# An antibody Fv against a Flavobacterium toxin, edit by edit

The target is a Flavobacterium toxin, or possibly one domain of it: MKYRITEAAYNDLSDIYLYTFQNWSENQASKYFESIIEEIQLFSENPEKAKPMPKVGADFFYFRALSHYVFFKKNRETIEVVRILHKMMDFSQHLE

The starting Fv, numbered sequentially along each chain: VH: QVQLQESGPGLVKPSETLSLTCTVSGFISSKNFWHWVRQAPGKGLEWLGVIYSEENTKYNTPFTSRLTISVDTSKNQFSLKLSSVTAADTAVYYCARANKGGIDHWGQGTLVTVSS VL: EIVLTQSPDFQSVTPKEKVTITCRASQSVGHFRHWYQQKPDQSPKLLIKHATQLVSGIPSRFSGSGSGTDFTLTINSLEAEDAATYYCQQSRGGPSTFGQGTKLEIK

In silico complex, binder last:
């Protein structure tokens, strides 16, 4: 199954990169960014391993990547990553 | 919309310091990376360095002893100083913005000629 | 330093043809690789960011593909306004670097 990253999720990735860069290092920021992408690729191949989000919608799911949760909408042939949020955030304010 | 404009002398004598300022029409945000890139006449792009907060800079290796990049958020400006210039430093100098490594906004460029 | 080597240096192409420009990195740059277009007397313009992400407002005939060590800009069905010099860039680590450029001309 293919994956897509929405503009909103891409902006989430950029913020994660900047935060990691500012607080640790460029190398750590790059590694963290790549690790999230790798997890998205793996779950696109095995989307059944993701957890459902019935409160958001029947076709919405999530999985954990490092210290973040990746939220996606499942279509017939793709997963569409809609947000990537820190595990300590209140997701209801960001997902609606 | 962010706009960037380079300013400074177009002619600099050898051994002196080349000094340029980039004026930003929007806010200078610590959420962005502020770059200097140059291009010698008829040549390719050469990355010089970046500033991403008032205290954090990174310079291209050949320039680490000669290059200073600084920011003045109160004036929405960031600056480049390149000391001990030679004719090899003749180039169009661009200031630019990136939010995560891709440079999405470029100034128009300013030609600086190093000549006696 | 991560060295980027583009191929070809120059290409003369016919409109409507598919054009491929390659960039080889001396070590993997992951997804921190970008493509720029520069027309004479103009500033560079970002086309592709983070390997494959088409920048808003850039025509869909442009695409990025490949790996962190061997990656490609493709122009599917070239148009006359695509005559320009193209640069790859890495922002993965150390000093950022650009490829030497690829000039495209229209036959």
């Amino acid at each position: 199954m293919k994956y897509r990253i929405t503009e909103a999720a891409y902006n989430d990735l950029s913020d994660i990169y900047l935060y990691t860069f500012q607080n640790w290092s460029e190398n750590q920021a790059s590694k963290y960014f790549e690790s999230i992408i790798e997890e998205i690729q793996l779950f696109s191949e095995n989307p059944e391993k993701a957890k459902p989000m019935p409160k958001v919608g029947a076709d919405f799911f999530y999985f954990r990547a490092l210290s973040h949760y990746v939220f996606f909408k499942k279509n017939r042939e793709t997963i569409e990553v809609v947000r990537i949020l820190h595990k300590m955030m209140d997701f209801s304010q960001h997902l609606e | 919309q962010v706009q960037l404009q380079e300013s400074g002398p177009g002619l600099v004598k050898p051994s002196e310091t080349l000094s340029l300022t980039c004026t930003v029409s929007g806010f200078i945000s610590s959420k962005n990376f502020w770059h200097w890139v140059r291009q010698a006449p008829g040549k390719g792009l050469e990355w010089l360095g970046v500033i991403y907060s008032e205290e954090n800079t990174k310079y291209n290796t050949p320039f680490t002893s000669r290059l200073t990049i600084s920011v003045d958020t109160s004036k929405n400006q960031f600056s480049l100083k390149l000391s001990s210039v030679t004719a090899a430093d003749t180039a169009v100098y661009y200031c630019a913005r990136a939010n995560k490594g891709g440079i999405d906004h470029w100034g128009q460029g300013t030609l600086v000629t190093v000549s006696s | 330093e991560i060295v980027l080597t583009q191929s070809p240096d120059f290409q003369s192409v016919t409109p409507k043809e598919k054009v491929t420009i390659t960039c080889r990195a001396s070590q993997s740059v992951g997804h921190f690789r970008h493509w720029y277009q520069q027309k004479p007397d103009q500033s560079p313009k970002l086309l592709i960011k983070h390997a494959t992400q088409l920048v808003s407002g850039i025509p869909s005939r442009f695409s990025g593909s490949g790996s962190g060590t061997d990656f490609t800009l493709t122009i599917n069905s070239l148009e006359a306004e695509d005559a320009a010099t193209y640069y790859c860039q890495q922002s993965r680590g150390g000093p950022s670097t650009f490829g030497q450029g690829t000039k495209l001309e229209i036959k």

All structures and binding effects here are inferred by computation rather than observed.

## Aromatic contacts in both chains

The first mutant carries H:F33L/H:S53N/L:Q53H, and its predicted affinity is lower than that of the starting design. (H: and L: mark the binder's heavy and light chains; target residues have no prefix.) Before the edits, H:Phe33 in CDR-H1 rests against Tyr17 and Leu18, L:Gln53 in CDR-L2 meets Tyr10, and H:Ser53 in CDR-H2 has no stable partner. The mutant cannot be placed reliably on the target, so the cause stays open. The start remains the incumbent, the best design so far.

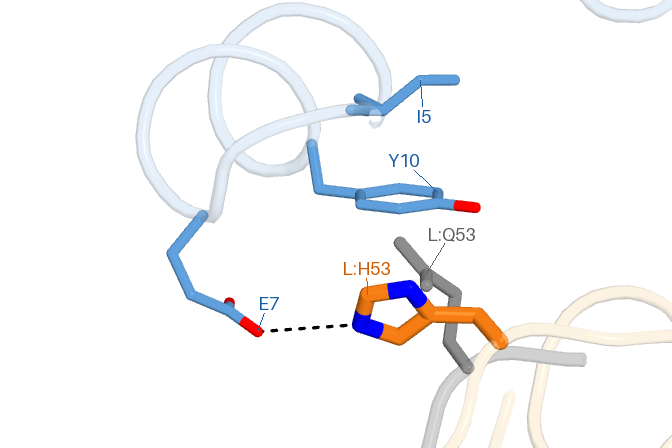
L:Q53H beside Ile5, Glu7 and Tyr10, with the old side chain gray, the new one orange and target residues blue. Throughout, dashed lines are the polar contacts of just the one model drawn; the discussion ignores those that don't recur across predictions.

Swapped into the incumbent, H:F33L/L:H31Y/L:H50Y leaves predicted binding about the same and is not kept. H:Leu33 only grazes Leu18. In CDR-L1, L:Tyr31 still lies against Glu34 and Ile37 but loses the histidine's hydrogen bonds to Glu34. In CDR-L2, L:Tyr50 trades a hydrogen bond to Tyr10 for one to Ser14. L:Arg92 also gains a salt bridge to Glu34, so gains may offset losses.

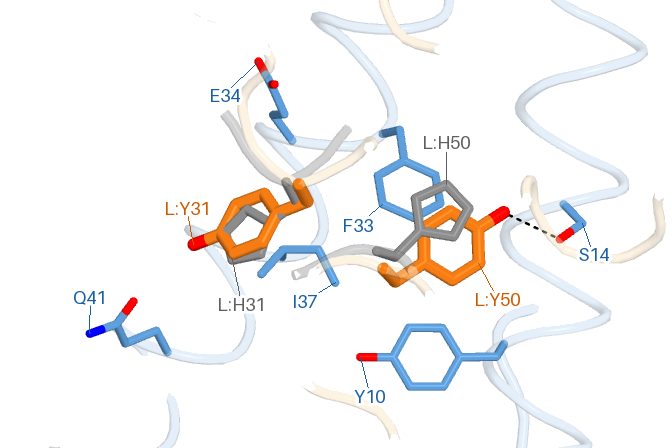
L:H31Y and L:H50Y with Tyr10, Ser14, Phe33, Glu34 and Ile37.

According to the structural model, H:Y52M/L:G30K/L:H50A decreases binding sharply. It removes two rings: H:Tyr52 in CDR-H2, which leans on Phe21, and L:His50, which contacts Tyr10 and the target's Phe33. It also puts a long, charged side chain where L:Gly30 skims Glu34. Any of these could matter, and no dependable pose emerges to separate them.

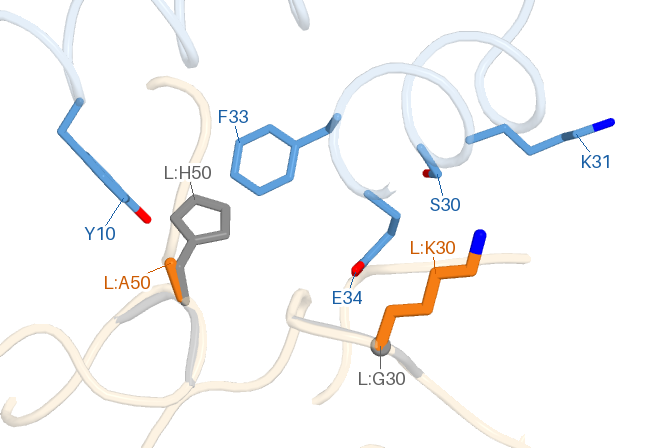
L:H50A and L:G30K laid onto the earlier design's pose, near Tyr10, Ser30, Phe33 and Glu34.

L:F32W is worth a look because, on its own, it greatly impairs predicted binding. L:Phe32 in CDR-L1 nestles among the helical residues Tyr17, Ser30, Phe33 and Glu34. The mutant's placement is uncertain, but a plausible reading is that this space fits a phenyl ring and is too tight for an indole.

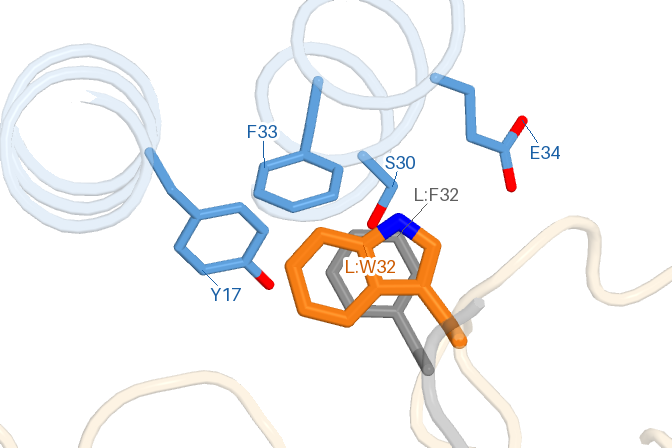
L:F32W among Tyr17, Ser30, Phe33 and Glu34.

## CDR-H3 and CDR-L3 on the target's helices

Following H:N99R, the binder is expected to hold the target more tightly, and this mutant becomes the incumbent. H:Asn99 in CDR-H3 makes no lasting contact. Arginine reaches Asn11 and Ser14, hydrogen-bonds to Asn11 and its backbone, and forms a salt bridge with Asp15. Its length and positive charge appear to suit this polar, acidic patch.

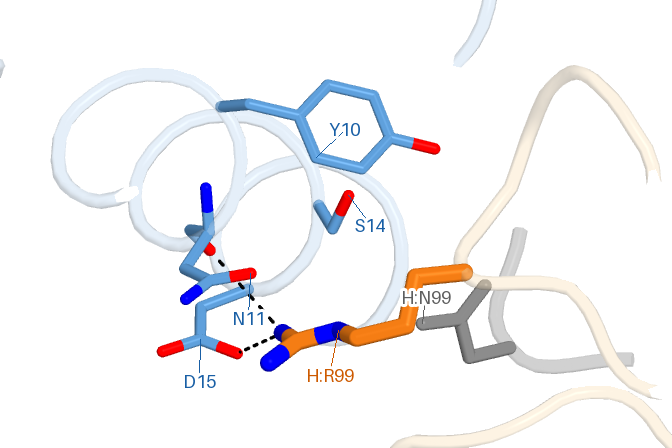
H:N99R with Tyr10, Asn11, Ser14 and Asp15.

Introduced into the incumbent, H:K100W/L:R92W/L:G93W produces a computed gain in binding, and all three edits carry forward. Where H:Lys100 meets only Tyr17, tryptophan covers Tyr10, Leu13, Ser14, Tyr17 and Phe33 and hydrogen-bonds to Ser14. In CDR-L3, L:Trp92 lies against Ser30 and Glu34 but gives up a hydrogen bond to Ser30. L:Trp93 spreads over Glu26, Asn27 and Ser30, bonding to Asn27, where glycine hardly reached Glu26.

The added buried surface may outweigh the loss of salt bridges from H:Arg99 to Asp15 and L:Lys49 to Glu7, though no single edit can take the credit.

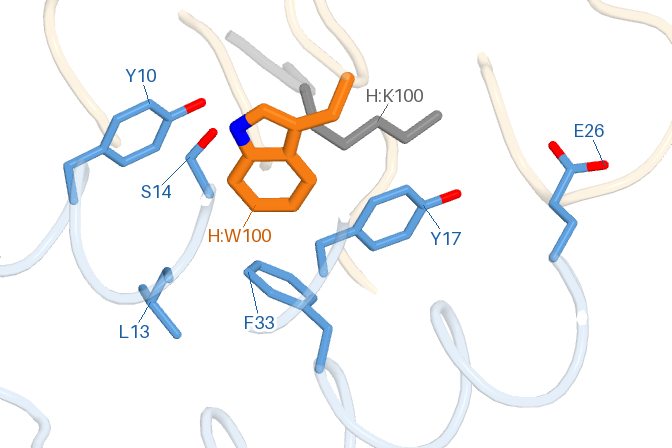
H:K100W with Tyr10, Leu13, Ser14, Tyr17 and Phe33.

The L:W92R mutant seemingly has higher affinity than the incumbent in the model, and takes its place. The restored arginine stays against Ser30 and hydrogen-bonds to Asn27, although L:Trp93 loses its packing against Glu26 and Asn27. A polar side chain probably suits this spot better, and the previous mutant may have advanced despite L:Trp92.

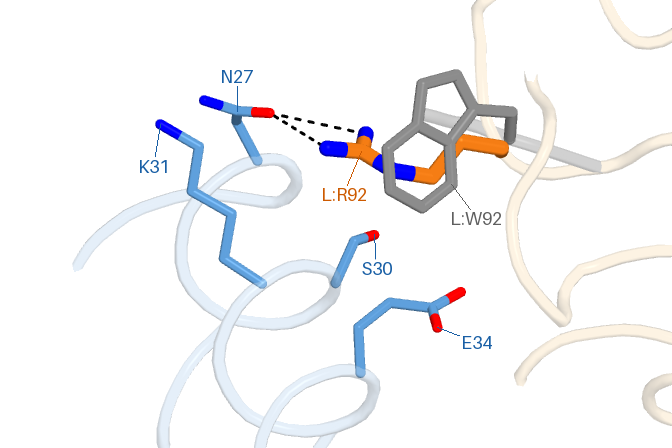
L:W92R near Asn27, Ser30, Lys31 and Glu34.

## The heavy chain from Tyr10 to Gln22

Swapped into the incumbent, H:Y52Q hardly alters modelled binding, so tyrosine stays. H:Tyr52 contacts Leu18, Phe21 and Gln22 and hydrogen-bonds to Gln22, whereas glutamine merely brushes the last two. New contacts between L:Gln53 and Tyr3, in a target strand, may compensate.

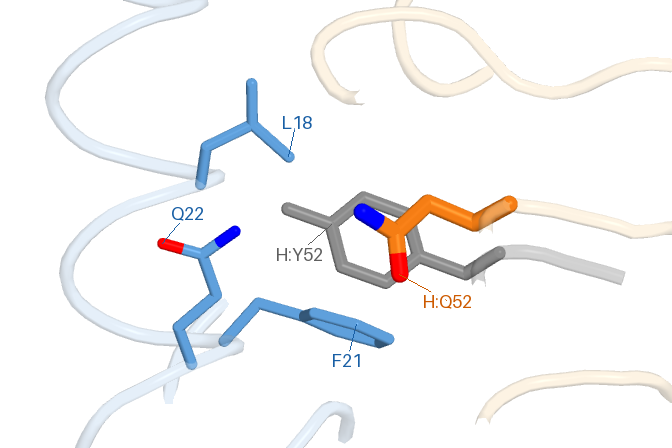
H:Y52Q beside Leu18, Phe21 and Gln22.

According to the model, H:W100I increases binding, making this mutant the incumbent. Isoleucine touches the same residues as tryptophan: Tyr10, Leu13, Ser14, Tyr17 and Phe33. Those contacts alone do not explain the gain. Perhaps a compact side chain in this largely hydrophobic pocket lets the Fv settle differently, since H:Phe33 gains Tyr17 and L:Gln53 bonds to the Tyr3 backbone, while L:Phe32 loses Glu34.

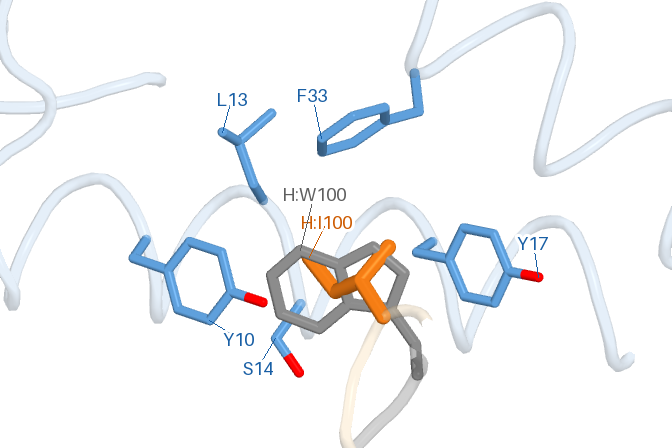
H:W100I among Tyr10, Leu13, Ser14, Tyr17 and Phe33.

H:R99Y/H:I100W/L:T52H deserves attention because it severely impairs predicted binding. In the incumbent, H:Arg99 pairs with Glu7, rests on Tyr10 and hydrogen-bonds to Asn11; tyrosine only grazes Ser14. H:Trp100 keeps the pocket contacts but reverses a favorable edit. L:His52 in CDR-L2 settles against Tyr3 as L:Gln53 lets go of it. Losing the arginine likely contributes, though it is not tested alone.

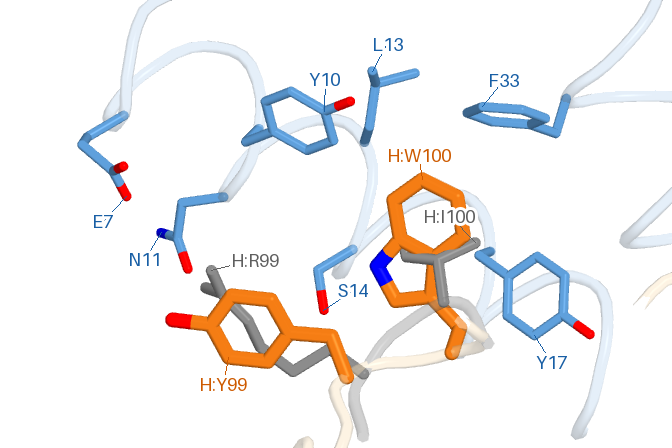
H:I100W and H:R99Y with Glu7, Tyr10, Asn11, Ser14 and Tyr17.

Following H:F33L/H:I100P/L:R33L, the Fv is predicted to bind far less tightly. H:Phe33 spans Tyr17, Leu18 and Phe21, while leucine scarcely reaches Leu18. H:Pro100 loses Tyr10 and Leu13, and proline also restricts the loop's backbone. Neither L:Arg33 nor its replacement holds a target contact, so thinner heavy-chain packing is a likely cause, although an indirect effect on CDR-L1 remains possible.

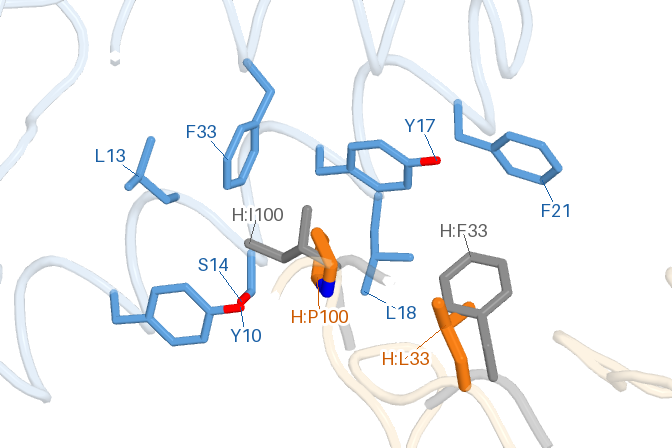
H:I100P and H:F33L with Tyr10, Leu13, Tyr17, Leu18 and Phe21.

Introduced into the incumbent, H:N56D produces essentially no change in computed binding and is not retained. Both of these similarly sized side chains rest against Phe21 from CDR-H2, and the added charge finds no partner on the target.

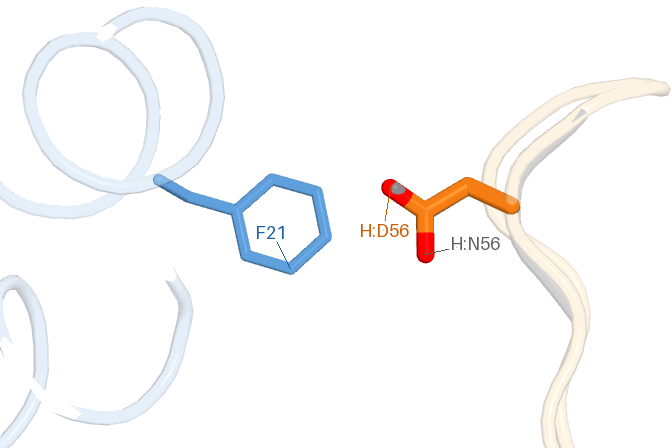
H:N56D beside Phe21.

## The strand and the flanks of the pocket

For H:Y52F/H:I100P/L:Q53F, modelled affinity appears far lower than the incumbent's, and the Fv adopts a different pose. H:Phe52, lacking the hydroxyl of tyrosine, leaves Leu18, Phe21 and Gln22 for Tyr3, Ile5, Phe33 and Ile37. L:Phe53 lands on Phe21, giving up glutamine's hydrogen bonds to the strand backbone at Tyr3 and Ile5. H:Pro100 retains only Tyr17 and Phe33. Both mutants with this proline fare badly, but neither isolates it.

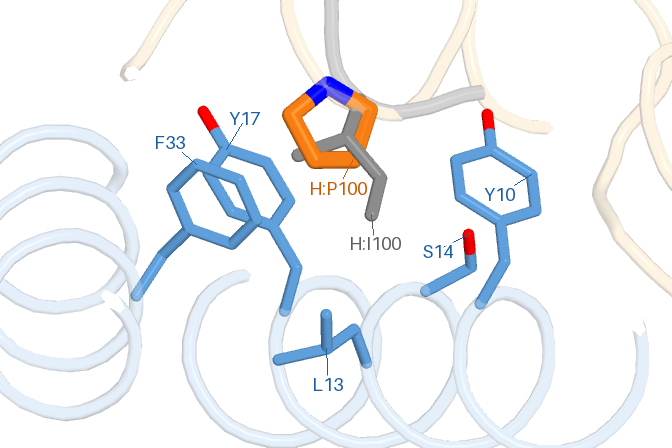
H:I100P with Tyr10, Leu13, Ser14, Tyr17 and Phe33.

Swapped into the incumbent, H:Y52L/H:R99H/L:H31I strongly impairs predicted binding. H:Leu52 keeps only Phe21. H:His99 hydrogen-bonds to Glu7 and Asn11 but lacks arginine's salt bridge, although H:Arg97 now forms one with Glu7. L:Ile31 adds contact with Phe33 and keeps its backbone bond to Glu34, but loses the side-chain bond. H:Phe33, H:Ile100 and L:Phe32 also shed packing, so several losses may add up.

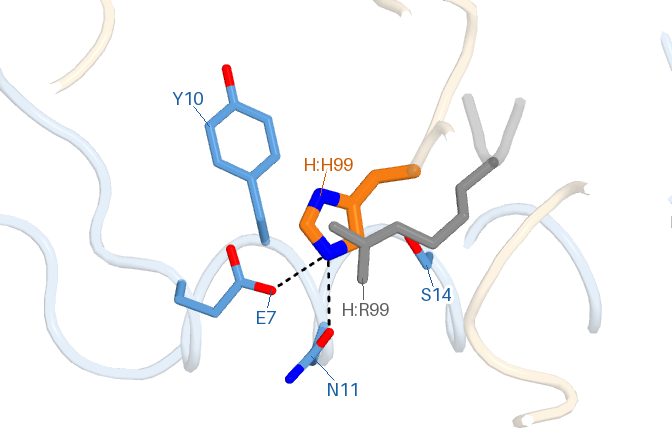
H:R99H near Glu7, Tyr10, Asn11 and Ser14.

According to the structural model, L:K49I leaves binding roughly unaffected, and the incumbent stands. The framework residue L:Lys49 lies against Tyr10, which isoleucine only skims, suggesting that this contact contributes little.

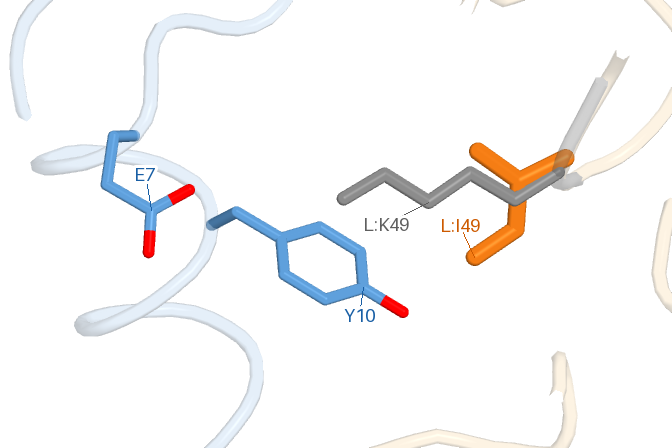
L:K49I beside Glu7 and Tyr10.

## The interface as a whole

The best design of the series differs from the start by H:N99R/H:K100I/L:G93W and is predicted to bind far better: VH: QVQLQESGPGLVKPSETLSLTCTVSGFISSKNFWHWVRQAPGKGLEWLGVIYSEENTKYNTPFTSRLTISVDTSKNQFSLKLSSVTAADTAVYYCARARIGGIDHWGQGTLVTVSS VL: EIVLTQSPDFQSVTPKEKVTITCRASQSVGHFRHWYQQKPDQSPKLLIKHATQLVSGIPSRFSGSGSGTDFTLTINSLEAEDAATYYCQQSRWGPSTFGQGTKLEIK

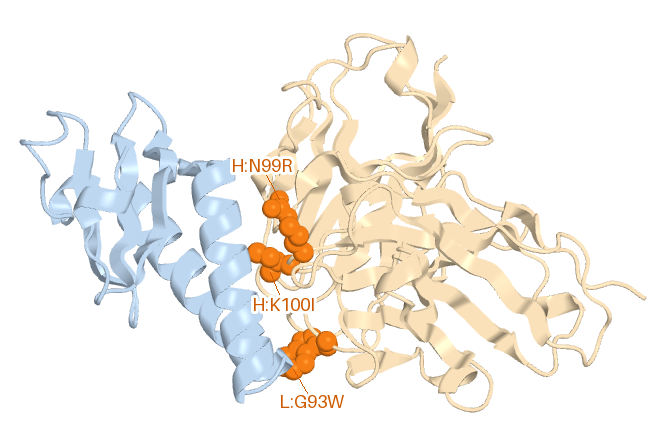
The final complex, with the target pale blue, the binder pale orange and side chains that differ from the start as orange spheres.

The predictions favor a hydrophobic center bordered by polar contacts. In CDR-H3, they prefer compact, branched H:Ile100 to tryptophan in the pocket formed by Tyr10, Leu13, Ser14, Tyr17 and Phe33. Next to it they favor long, positive H:Arg99, which reaches Asn11 and a nearby acid, Glu7 in the final complex. In the light chain, they prefer L:Phe32 and L:Arg92 to tryptophan at either site.

Support is less direct for the rings of H:Phe33 and L:His50, and for hydrogen bonds from L:His31 to Glu34 and from L:Gln53 to the strand, because these positions change only alongside others. L:Trp93 likewise arrives in a group, and it is not among the main final contacts. H:Tyr52 tolerates glutamine, H:Asn56 aspartate and L:Lys49 isoleucine.

Above all, the predictions argue against enlarging L:Phe32 to tryptophan. More tentatively, they disfavor proline in place of H:Ile100, and tyrosine or histidine in place of H:Arg99.